Researcher: The surface this antibody covers belongs to a nucleotidyltransferase domain-containing protein from the TACK group of archaea. Both chains of the Fv sit on it. Every structure and every binding effect we discuss is a model's prediction, not an experimental finding. Residues are numbered sequentially along each chain, not by an antibody scheme.

Target sequence: MRRRSSNSVKIFYPRYDRDYIIETLKRKFKELGKKYNIKLAILFGSYATGKFTASSDIDILVVHDSKKRNLYRRLRIELNLMGIELHIYKINEYRRLKGRINKMIKGGVLLYSSDRL

Starting antibody, heavy then light chain: VH: EVQLQESGPSLVKPSQTLSLTCSVTGDSITGKLWSWIRKFPGNKLEYMGYIDSLDASDYHPSLKSRISITRDTSKNQHYLQLSSVTTEDTATYYCANLEKGYWGEGTLVTVSA VL: DIVLTQSPATLSVTPGDSVSLSCRASQSINKYLHWYQQKSHESPRLLIKYGTTLASGIPSRFSGSGSGTDFTLSINSVETEDFGMYFCQQLLRLIGTFGGGTKLEIK

Predicted starting complex, target first:
């Protein structure tokens, strides 16, 4: 073959295996939970239900009592996964909005829950 | 050693509310997910629901309108309420932390006129 | 919803036989499946964690295999104390559903 057309492939993670994403997130949140005082992390949406496509977001609920600024940007850097959509709430915000949040996270996968208190 | 113990009435009349307490010793209930499970006559298990570390609860869809799971961290207890019971709610009720594999001894509740 | 289908519903065996119990999930649950034993008038006892990991204090004649949708609990040389109910449970979702159970009974 003298020349072949280049496939214009955007470098995006190969079609994410759902099991891989769940294992990766559970592992990362085990460390991040202590570092950022995370109380709850839940994978929800299409990745949690298994009805995702290559273009679907990875929707993650995070409930925390962190004192660190810019937690959204910090977690995006730490997670280092494309297509992450973070839904970050402080404990008081979660309690105020939990009816709406519970509907949003229906069928969700538990990634992390704090053992302390 | 962690121990879970269910307590409450063994007999409840139809249309009443079943109220059960799970007392936990040997570990704190804070920071964990706590569940209620029941076993029907005929040896079928049903996961009823849970309460999480933030006092948010979620339930099996078949129970959604008549179940409540709550907790009191100062007493190290969590609770099940099931309203509008019928004879089909006759079962042995267990509290559990399923991630650690802790189960209570179970309590038989009979719903009968 | 994730449905767990256990088969057979009843398995009649003689002590010393080796058996396999099946649990099939309606969609992939990765390795997030537990196996429980429940004898009459007892609470469930955790046998296998996460598809394959033997729980503390459980005899080595018990083993688990599989991932994704098809899981197997194996008992090598059934003993008389092994008779009872066996349940699988998925722990992938927040509502951790159970299979319908397999009754292991003496022939």
């Amino acid at each position: 073959m003298r020349r072949r057309s280049s496939n214009s492939v955007k470098i995006f993670y190969p079609r994410y295996d759902r099991d891989y994403i769940i294992e990766t997130l559970k592992r990362k949140f085990k460390e991040l939970g202590k570092k950022y005082n995370i109380k709850l992390a839940i994978l929800f949406g299409s990745y949690a239900t298994g009805k995702f496509t290559a273009s679907s977001d990875i929707d993650i609920l995070v409930v925390h009592d962190s004192k660190k600024r810019n937690l959204y940007r910090r977690l995006r850097i730490e997670l280092n996964l494309m297509g992450i959509e973070l839904h970050i709430y402080k404990i008081n915000e979660y309690r105020r909005l939990k009816g709406r949040i519970n509907k949003m996270i229906k069928g969700g996968v538990l990634l992390y829950s704090s053992d302390r208190l | 050693e962690v121990q879970l113990q269910e307590s409450g009435p063994s007999l409840v009349k139809p249309s009443q509310t079943l109220s059960l307490t799970c007392s936990v010793t040997g570990d704190s209930i804070t920071g964990k997910l706590w569940s209620w499970i029941r076993k029907f006559p005929g040896n079928k298990l049903e996961y009823m629901g849970y309460i999480d570390s933030l006092d948010a609860s979620d339930y099996h869809p078949s129970l959604k309108s008549r179940i409540s799971i709550t907790r009191d961290t100062s007493k190290n207890q969590h609770y099940l309420q099931l309203s509008s019971v019928t004879t089909e709610d006759t079962a042995t009720y267990y509290c559990a932390n399923l991630e650690k594999g802790y189960w209570g001894e179970g309590t038989l509740v009979t719903v009968s006129a | 919803d994730i449905v767990l289908t256990q088969s057979p519903a009843t398995l009649s065996v003689t002590p010393g036989d080796s058996v396999s119990l099946s649990c099939r999930a309606s969609q992939s649950i990765n390795k997030y499946l537990h196996w429980y034993q429940q004898k009459s008038h007892e609470s469930p006892r955790l046998l296998i964690k996460y598809g394959t990991t033997l729980a503390s204090g459980i005899p080595s004649r018990f083993s688990g295999s599989g991932s994704g949708t098809d899981f197997t609990l194996s008992i090598n040389s059934v003993e008389t104390e092994d008779f009872g109910m066996y349940f699988c449970q998925q722990l992938l979702r927040l509502i951790g559903t159970f299979g319908g159970g397999t009754k292991l009974e003496i022939k």

What does that surface look like?

Modeller: It is greasy in the middle and charged around the edge. Target Leu40, Ile42, Val63, Ile91, Val109 and Leu110 supply the hydrophobic part. Around them lie basic residues such as Arg18, Lys39, Arg95, Lys98 and Lys106, with acidic Asp19, Glu23 and Asp115 among them. In the starting model, heavy Leu54 and light Leu92 and Leu94 meet the greasy part, while light Ser28, Asn30 and Tyr32 reach the helix carrying Asp19 and Glu23.

Researcher: Start with heavy K32G, in CDR-H1. What is the binding consequence for the target?

Modeller: Lys32 only grazes target Asp115 in the template. Enhanced binding is predicted, by a clear margin, so K32G joins the template. The Gly32 backbone now hydrogen-bonds to Ser113, and elsewhere heavy Asp55 forms a salt bridge with Arg95. Losing the long side chain probably lets the loop's backbone come closer.

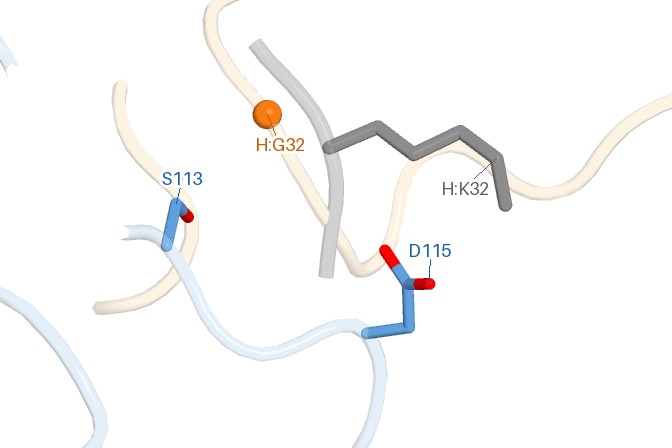
Heavy K32G near target Ser113 and Asp115, with the old side chain in gray, the new residue in orange and the target in blue. Throughout, dashed lines are the polar contacts of just the one model drawn; the text counts only contacts that most of the models share.

Researcher: Next, a triple variant: heavy E99V in CDR-H3, with light S28M and Y32R in CDR-L1. Does it damage binding?

Modeller: In the template, Glu99 makes slight contact with Leu110, the Ser28 backbone hydrogen-bonds to Arg18, and Tyr32 hydrogen-bonds to Glu23 while lying against Glu23 and Lys26. It does; binding is predicted to suffer severely, and the template stays. The model no longer settles on a placement, so there are no new contacts to read. Three substitutions changed together, so the blame can't be assigned.

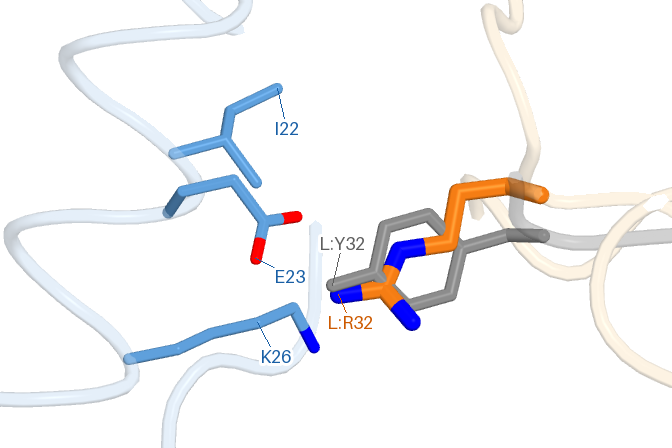
Light Y32R laid onto the earlier design's pose, beside target Ile22, Glu23 and Lys26.

Researcher: Take light Y32I alone, then. Could it boost the binder's affinity?

Modeller: The same Tyr32 contacts with Glu23 and Lys26 are at stake. No, it likely reduces binding, and by a large amount; the template is kept. Again the model finds no dependable placement. Isoleucine has neither the aromatic ring nor the hydroxyl, so it probably can't replace tyrosine's mix of packing and hydrogen bonding.

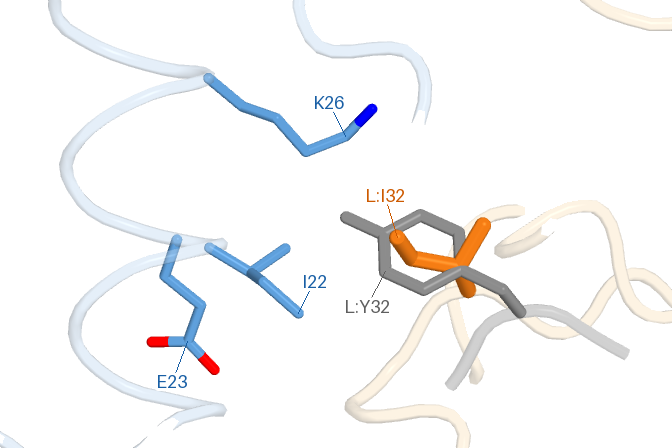
Light Y32I beside target Ile22, Glu23 and Lys26.

Researcher: Now heavy S53L and S57T, both in CDR-H2, with light R93V in CDR-L3. Is this a gain-of-affinity variant?

Modeller: Ser53 hydrogen-bonds to Ser113, and the Ser57 backbone to Asn102. Light Arg93 sits near Arg18, a like charge, but its side chain also hydrogen-bonds to the backbone of Ala48, Thr49 and Gly107. No, affinity is predicted to be about unchanged, and the template stays. Leu53 packs against Lys39, Leu40 and Ser114, Thr57 keeps the backbone bond, and Val93 makes only faint contact. Heavy Leu54 meanwhile loses its packing on Lys39 and Leu40, so gains and losses may roughly cancel.

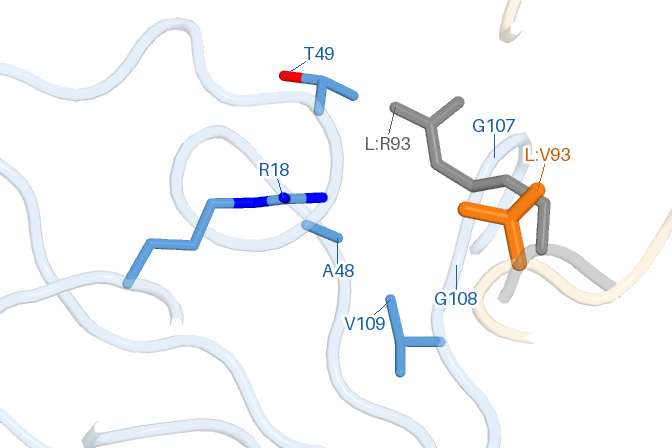
Light R93V near target Arg18, Ala48, Thr49, Gly107, Gly108 and Val109.

Researcher: What is the consequence of heavy L54Y, also in CDR-H2?

Modeller: Leu54 is well buried, packing on Lys39, Leu40, Val63, Ile91 and Tyr94, with a backbone hydrogen bond to Arg95. Much reduced binding is predicted, and the template is unchanged. No reliable position emerges for the variant. Tyrosine is larger and carries a polar hydroxyl, so it may not fit where leucine does.

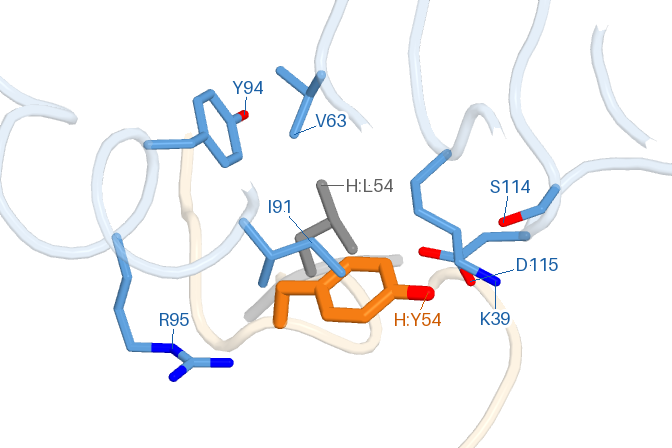
Heavy L54Y among target Lys39, Val63, Ile91, Tyr94, Arg95, Ser114 and Asp115.

Researcher: Consider three light-chain substitutions: K31R in CDR-L1, with L92F and L94V in CDR-L3. Do they damage binding?

Modeller: Lys31 has only marginal contact with Glu23. Leu92 packs on Val109, and Leu94 on Ile42, Gly108 and Leu110, with a backbone-to-backbone hydrogen bond to Gly108. They do; binding is predicted to suffer heavily, and the template stays. The pose is lost, and the variant doesn't show which substitution is responsible.

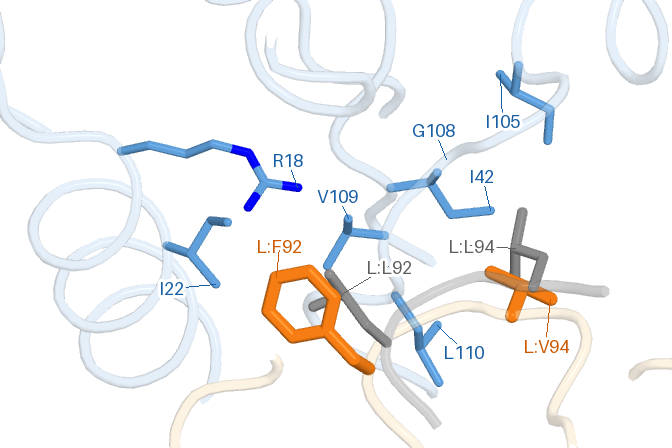
Light L92F and L94V near target Arg18, Ile22, Ile42, Ile105, Gly108, Val109 and Leu110.

Researcher: Could heavy L33I, heavy S57G and light L92R together boost binding?

Modeller: Heavy Leu33, in CDR-H1, packs on Leu110; Ser57 holds Asn102 through its backbone; light Leu92 rests on Val109. No, the combination likely reduces binding, by a wide margin, and isn't carried forward. The model gives no trustworthy arrangement. Arginine puts a charge where leucine met a hydrophobic residue, but this variant can't show that it is the cause.

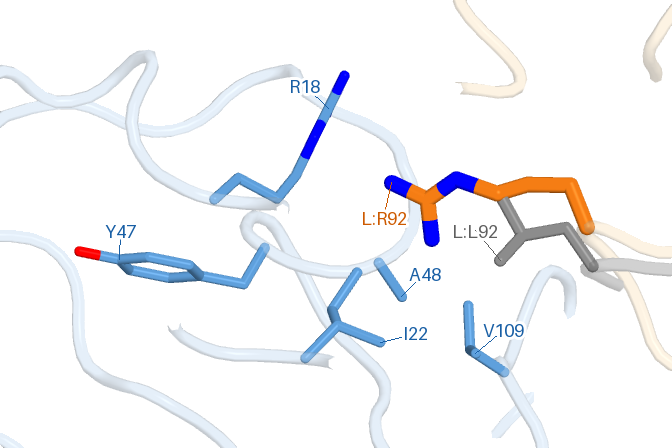
Light L92R near target Arg18, Ile22, Tyr47, Ala48 and Val109.

Researcher: Is light L92K, by itself, a gain-of-affinity substitution?

Modeller: Only the Leu92 packing on Val109 is directly replaced. No, it is predicted to reduce affinity drastically, and the template holds. The complex isn't placed with any certainty. With one substitution the inference is firmer: a positive charge probably suits this greasy contact poorly.

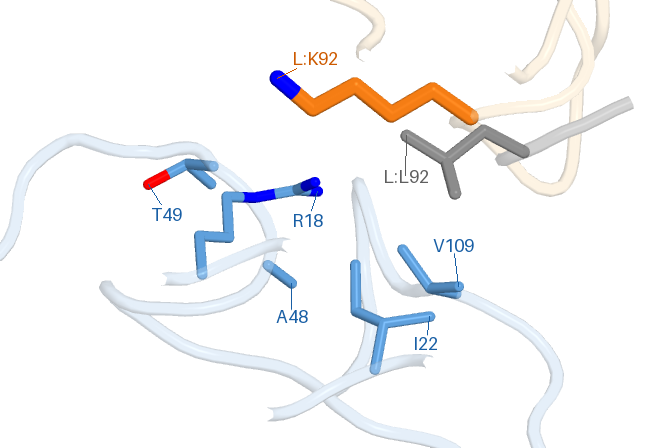
Light L92K near target Arg18, Ile22, Ala48, Thr49 and Val109.

Researcher: What does light L94R do to binding?

Modeller: Leu94 packs on Ile42, Gly108 and Leu110, and its backbone pairs with that of Gly108. Strongly reduced binding is predicted, so the template remains. No stable pose is found. Arginine's charge is likely costly beside Ile42 and Leu110.

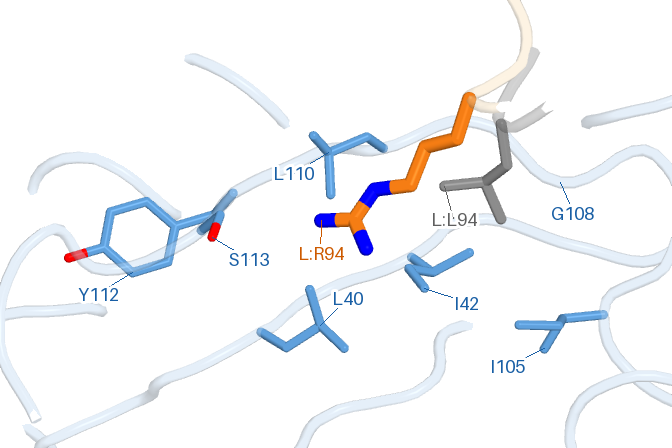
Light L94R laid onto the earlier design's pose, near target Leu40, Ile42, Ile105, Gly108, Leu110, Tyr112 and Ser113.

Researcher: Does light L92T, which is uncharged, damage binding?

Modeller: It replaces the same Leu92 contact with Val109. It does; binding is predicted to suffer, though less than with lysine, and the template stays. Thr92 just brushes Gly108, Val109 and Leu110. Light Leu94 gains packing on Ile105 but loses it on Gly108, and light Arg93 loses its bond to the Thr49 backbone. Threonine is smaller and more polar than leucine, so it probably fills the greasy contact less well.

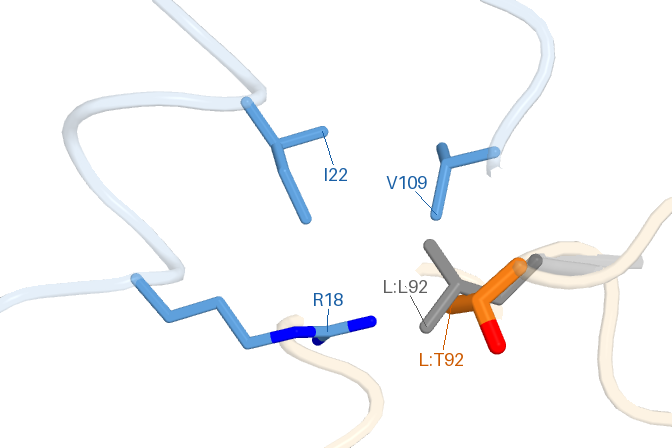
Light L92T near target Arg18, Ile22 and Val109.

Researcher: Could heavy D55H, in CDR-H2, boost the binder's affinity?

Modeller: Asp55 forms a salt bridge with target Arg95. No, binding likely stays about level, and the template is retained. His55 has only light contact with Arg95 and Lys98. The lost salt bridge apparently contributes little overall in this model.

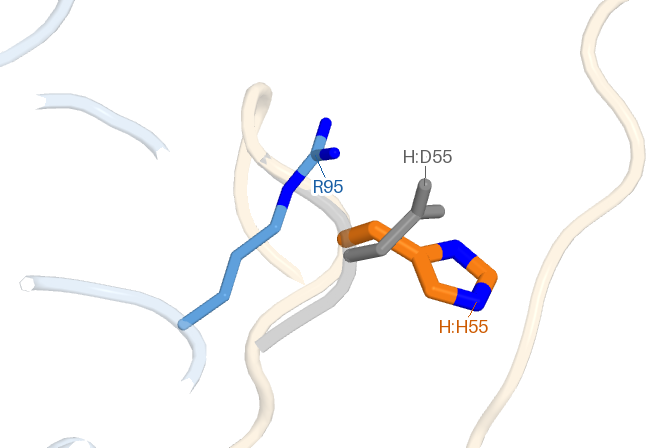
Heavy D55H beside target Arg95.

Researcher: Is light L94E a gain-of-affinity substitution?

Modeller: It again replaces the leucine that packs on Ile42, Gly108 and Leu110. No, a steep loss of affinity is predicted, and the template stands. The model can't place the variant securely. Since arginine fares just as badly here, the trouble is probably charge of either sign in a hydrophobic spot.

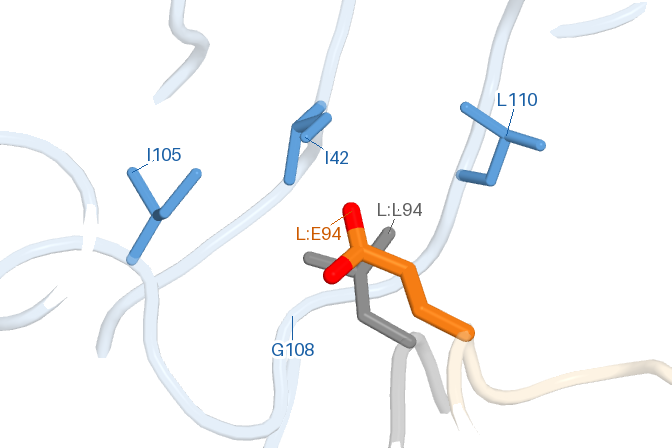
Light L94E near target Ile42, Ile105, Gly108 and Leu110.

Researcher: What is the consequence of light I95M, the next residue along in CDR-L3?

Modeller: Ile95 has no lasting contact with the target. Greatly enhanced binding is predicted, and I95M enters the template. Met95 doesn't touch the target consistently either. The one listed change is that neighboring Leu94 gains packing on Ile105, which hardly explains so large an effect. An indirect influence on the loop is possible, but the contacts don't establish it.

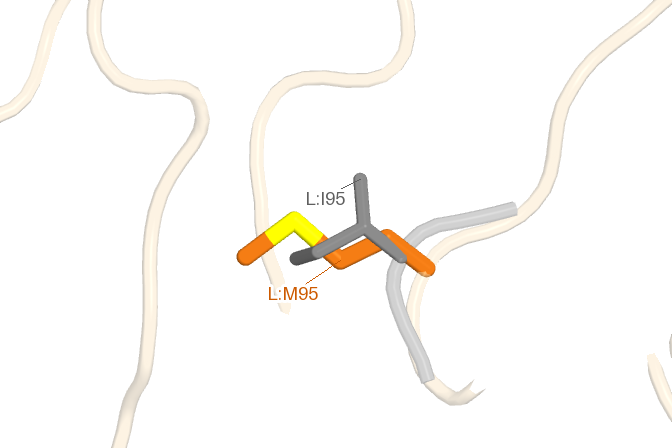
Light I95M, with no target residue close enough to be drawn.

Researcher: With that template, does heavy S53Y damage binding?

Modeller: Ser53 hydrogen-bonds to target Ser113. It does; binding is predicted to suffer badly, and the template is kept. No credible pose is returned. Tyrosine is much bulkier than serine and may be crowded here, though without a pose that is only a guess.

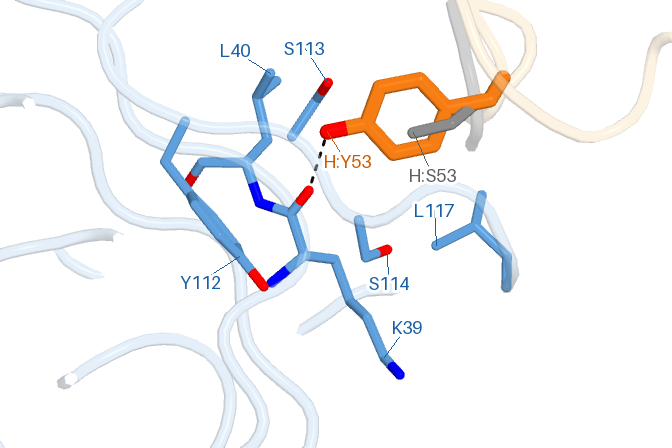
Heavy S53Y near target Lys39, Leu40, Tyr112, Ser113, Ser114 and Leu117.

Researcher: Could heavy D52M, next door in CDR-H2, boost binding?

Modeller: Asp52 hydrogen-bonds to target Tyr94. No, binding likely stays much the same, and the template doesn't change. Met52 packs on Leu40 and Ile42 instead, while heavy Leu54 loses its packing on Leu40. A polar contact is traded for greasy ones, probably at little net gain.

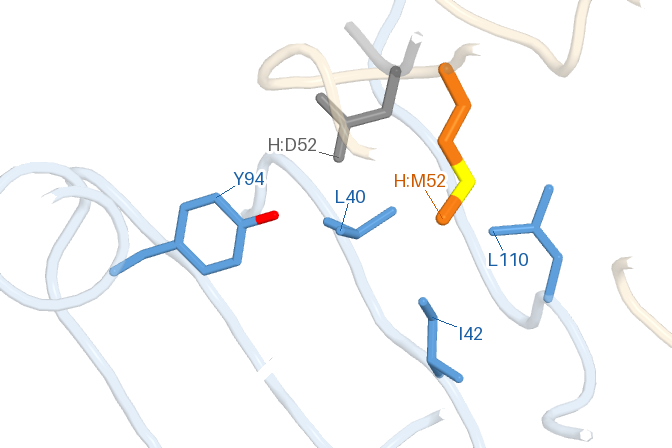
Heavy D52M near target Leu40, Ile42, Tyr94 and Leu110.

Researcher: Now combine heavy D52M and S53Y with light R93Q. Is this a gain-of-affinity variant?

Modeller: The template has Asp52 bonded to Tyr94, Ser53 to Ser113, and Arg93 to the backbone of Ala48 and Gly107 while close to like-charged Arg18. Yes, affinity is predicted to improve clearly, and all three substitutions join the template. Met52 packs on Leu110; Tyr53 packs on Lys39 and Asp115 and hydrogen-bonds to Ser114. Gln93 keeps the bonds to Ala48 and Gly107 without the positive charge, which may ease the repulsion. Still, the gain belongs to the set: D52M alone is neutral and S53Y alone is harmful in the predictions, and R93Q isn't tested alone.

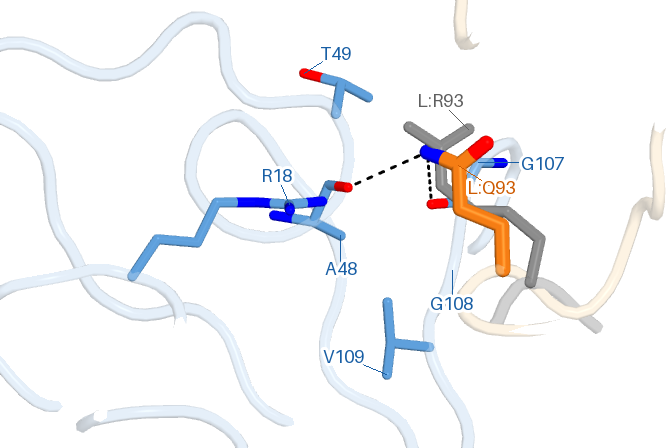
Light R93Q near target Arg18, Ala48, Thr49, Gly107, Gly108 and Val109.

Researcher: What does heavy Y53P do to this template?

Modeller: It removes the Tyr53 contacts with Lys39, Asp115 and Ser114. Reduced binding is predicted, and the template stays. Pro53 merely skims Lys39, Leu40, Ser113 and Ser114, and heavy Leu54 loses packing on Leu40 and Ile91. Proline has neither the ring nor the hydroxyl, so it probably can't make up for tyrosine's contacts.

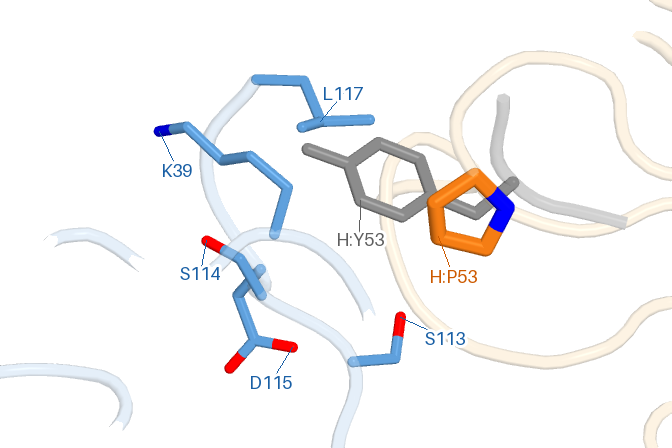
Heavy Y53P near target Lys39, Ser113, Ser114, Asp115 and Leu117.

Researcher: And does heavy Y53P with heavy S57T and light N30T damage binding?

Modeller: Besides the Tyr53 contacts, Ser57 hydrogen-bonds to Asn102 through both backbone and side chain, and light Asn30 packs on Asp19 and hydrogen-bonds to Glu23. It does; binding is predicted to suffer, and the template stands. Pro53 packs on Leu40 and Ser113, Thr57 scarcely meets Asn102, and Thr30 keeps Asp19 but loses Glu23. Y53P is already unfavorable alone, so the share of the other two is unclear.

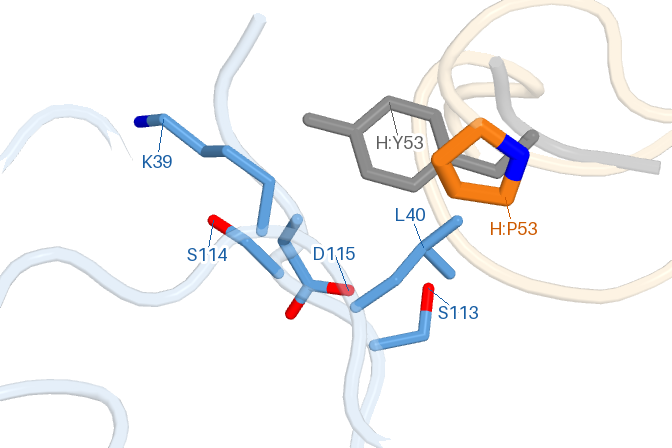
Heavy Y53P, from the variant that also carries S57T and N30T, near target Lys39, Leu40, Ser113, Ser114 and Asp115.

Researcher: Which design finishes as the best?

Modeller: The template with heavy K32G, D52M and S53Y and light R93Q and I95M. It is predicted to bind far better than the starting antibody.

Final antibody, heavy then light chain: VH: EVQLQESGPSLVKPSQTLSLTCSVTGDSITGGLWSWIRKFPGNKLEYMGYIMYLDASDYHPSLKSRISITRDTSKNQHYLQLSSVTTEDTATYYCANLEKGYWGEGTLVTVSA VL: DIVLTQSPATLSVTPGDSVSLSCRASQSINKYLHWYQQKSHESPRLLIKYGTTLASGIPSRFSGSGSGTDFTLSINSVETEDFGMYFCQQLLQLMGTFGGGTKLEIK

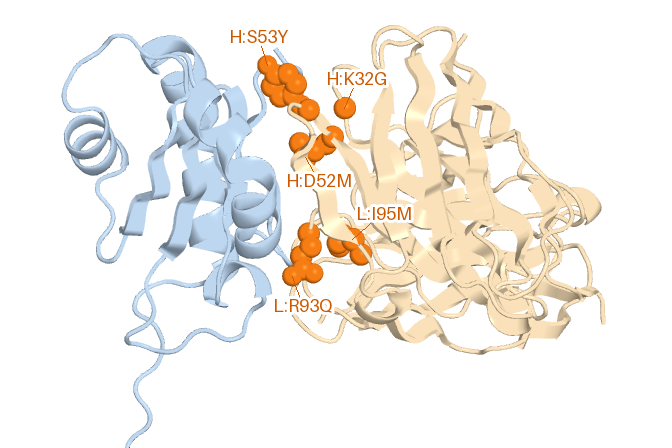
The whole final complex, with the target in pale blue, the binder in pale orange and the side chains that differ from the start as orange spheres.

Researcher: So what does this target want from a binder?

Modeller: The predictions favor leucine at light 92 and 94, against Val109 and against Ile42 and Leu110. Charge is the thing to avoid there: lysine fails at 92, and arginine and glutamate fail at 94. Threonine at 92 is a milder loss. Heavy 54 also favors leucine over tyrosine, and light 32 favors tyrosine over isoleucine, beside Glu23 and Lys26.

Researcher: And the less settled positions?

Modeller: Heavy 32 favors glycine over lysine. Heavy 53 depends on its surroundings: tyrosine fails alone but works alongside Met52 and Gln93, and there it beats proline. At light 93, a neutral side chain that still hydrogen-bonds looks sensible near Arg18, though glutamine's own share is unknown. Methionine at light 95 is strongly favored for reasons the contacts don't show. Acidic heavy-chain residues do face the basic rim in the final model, Asp55 at Lys98, Asp58 at Lys106 and Glu99 at Arg116, but swapping Asp55 for histidine in an earlier template changed little, so no single salt bridge should be assumed to be decisive.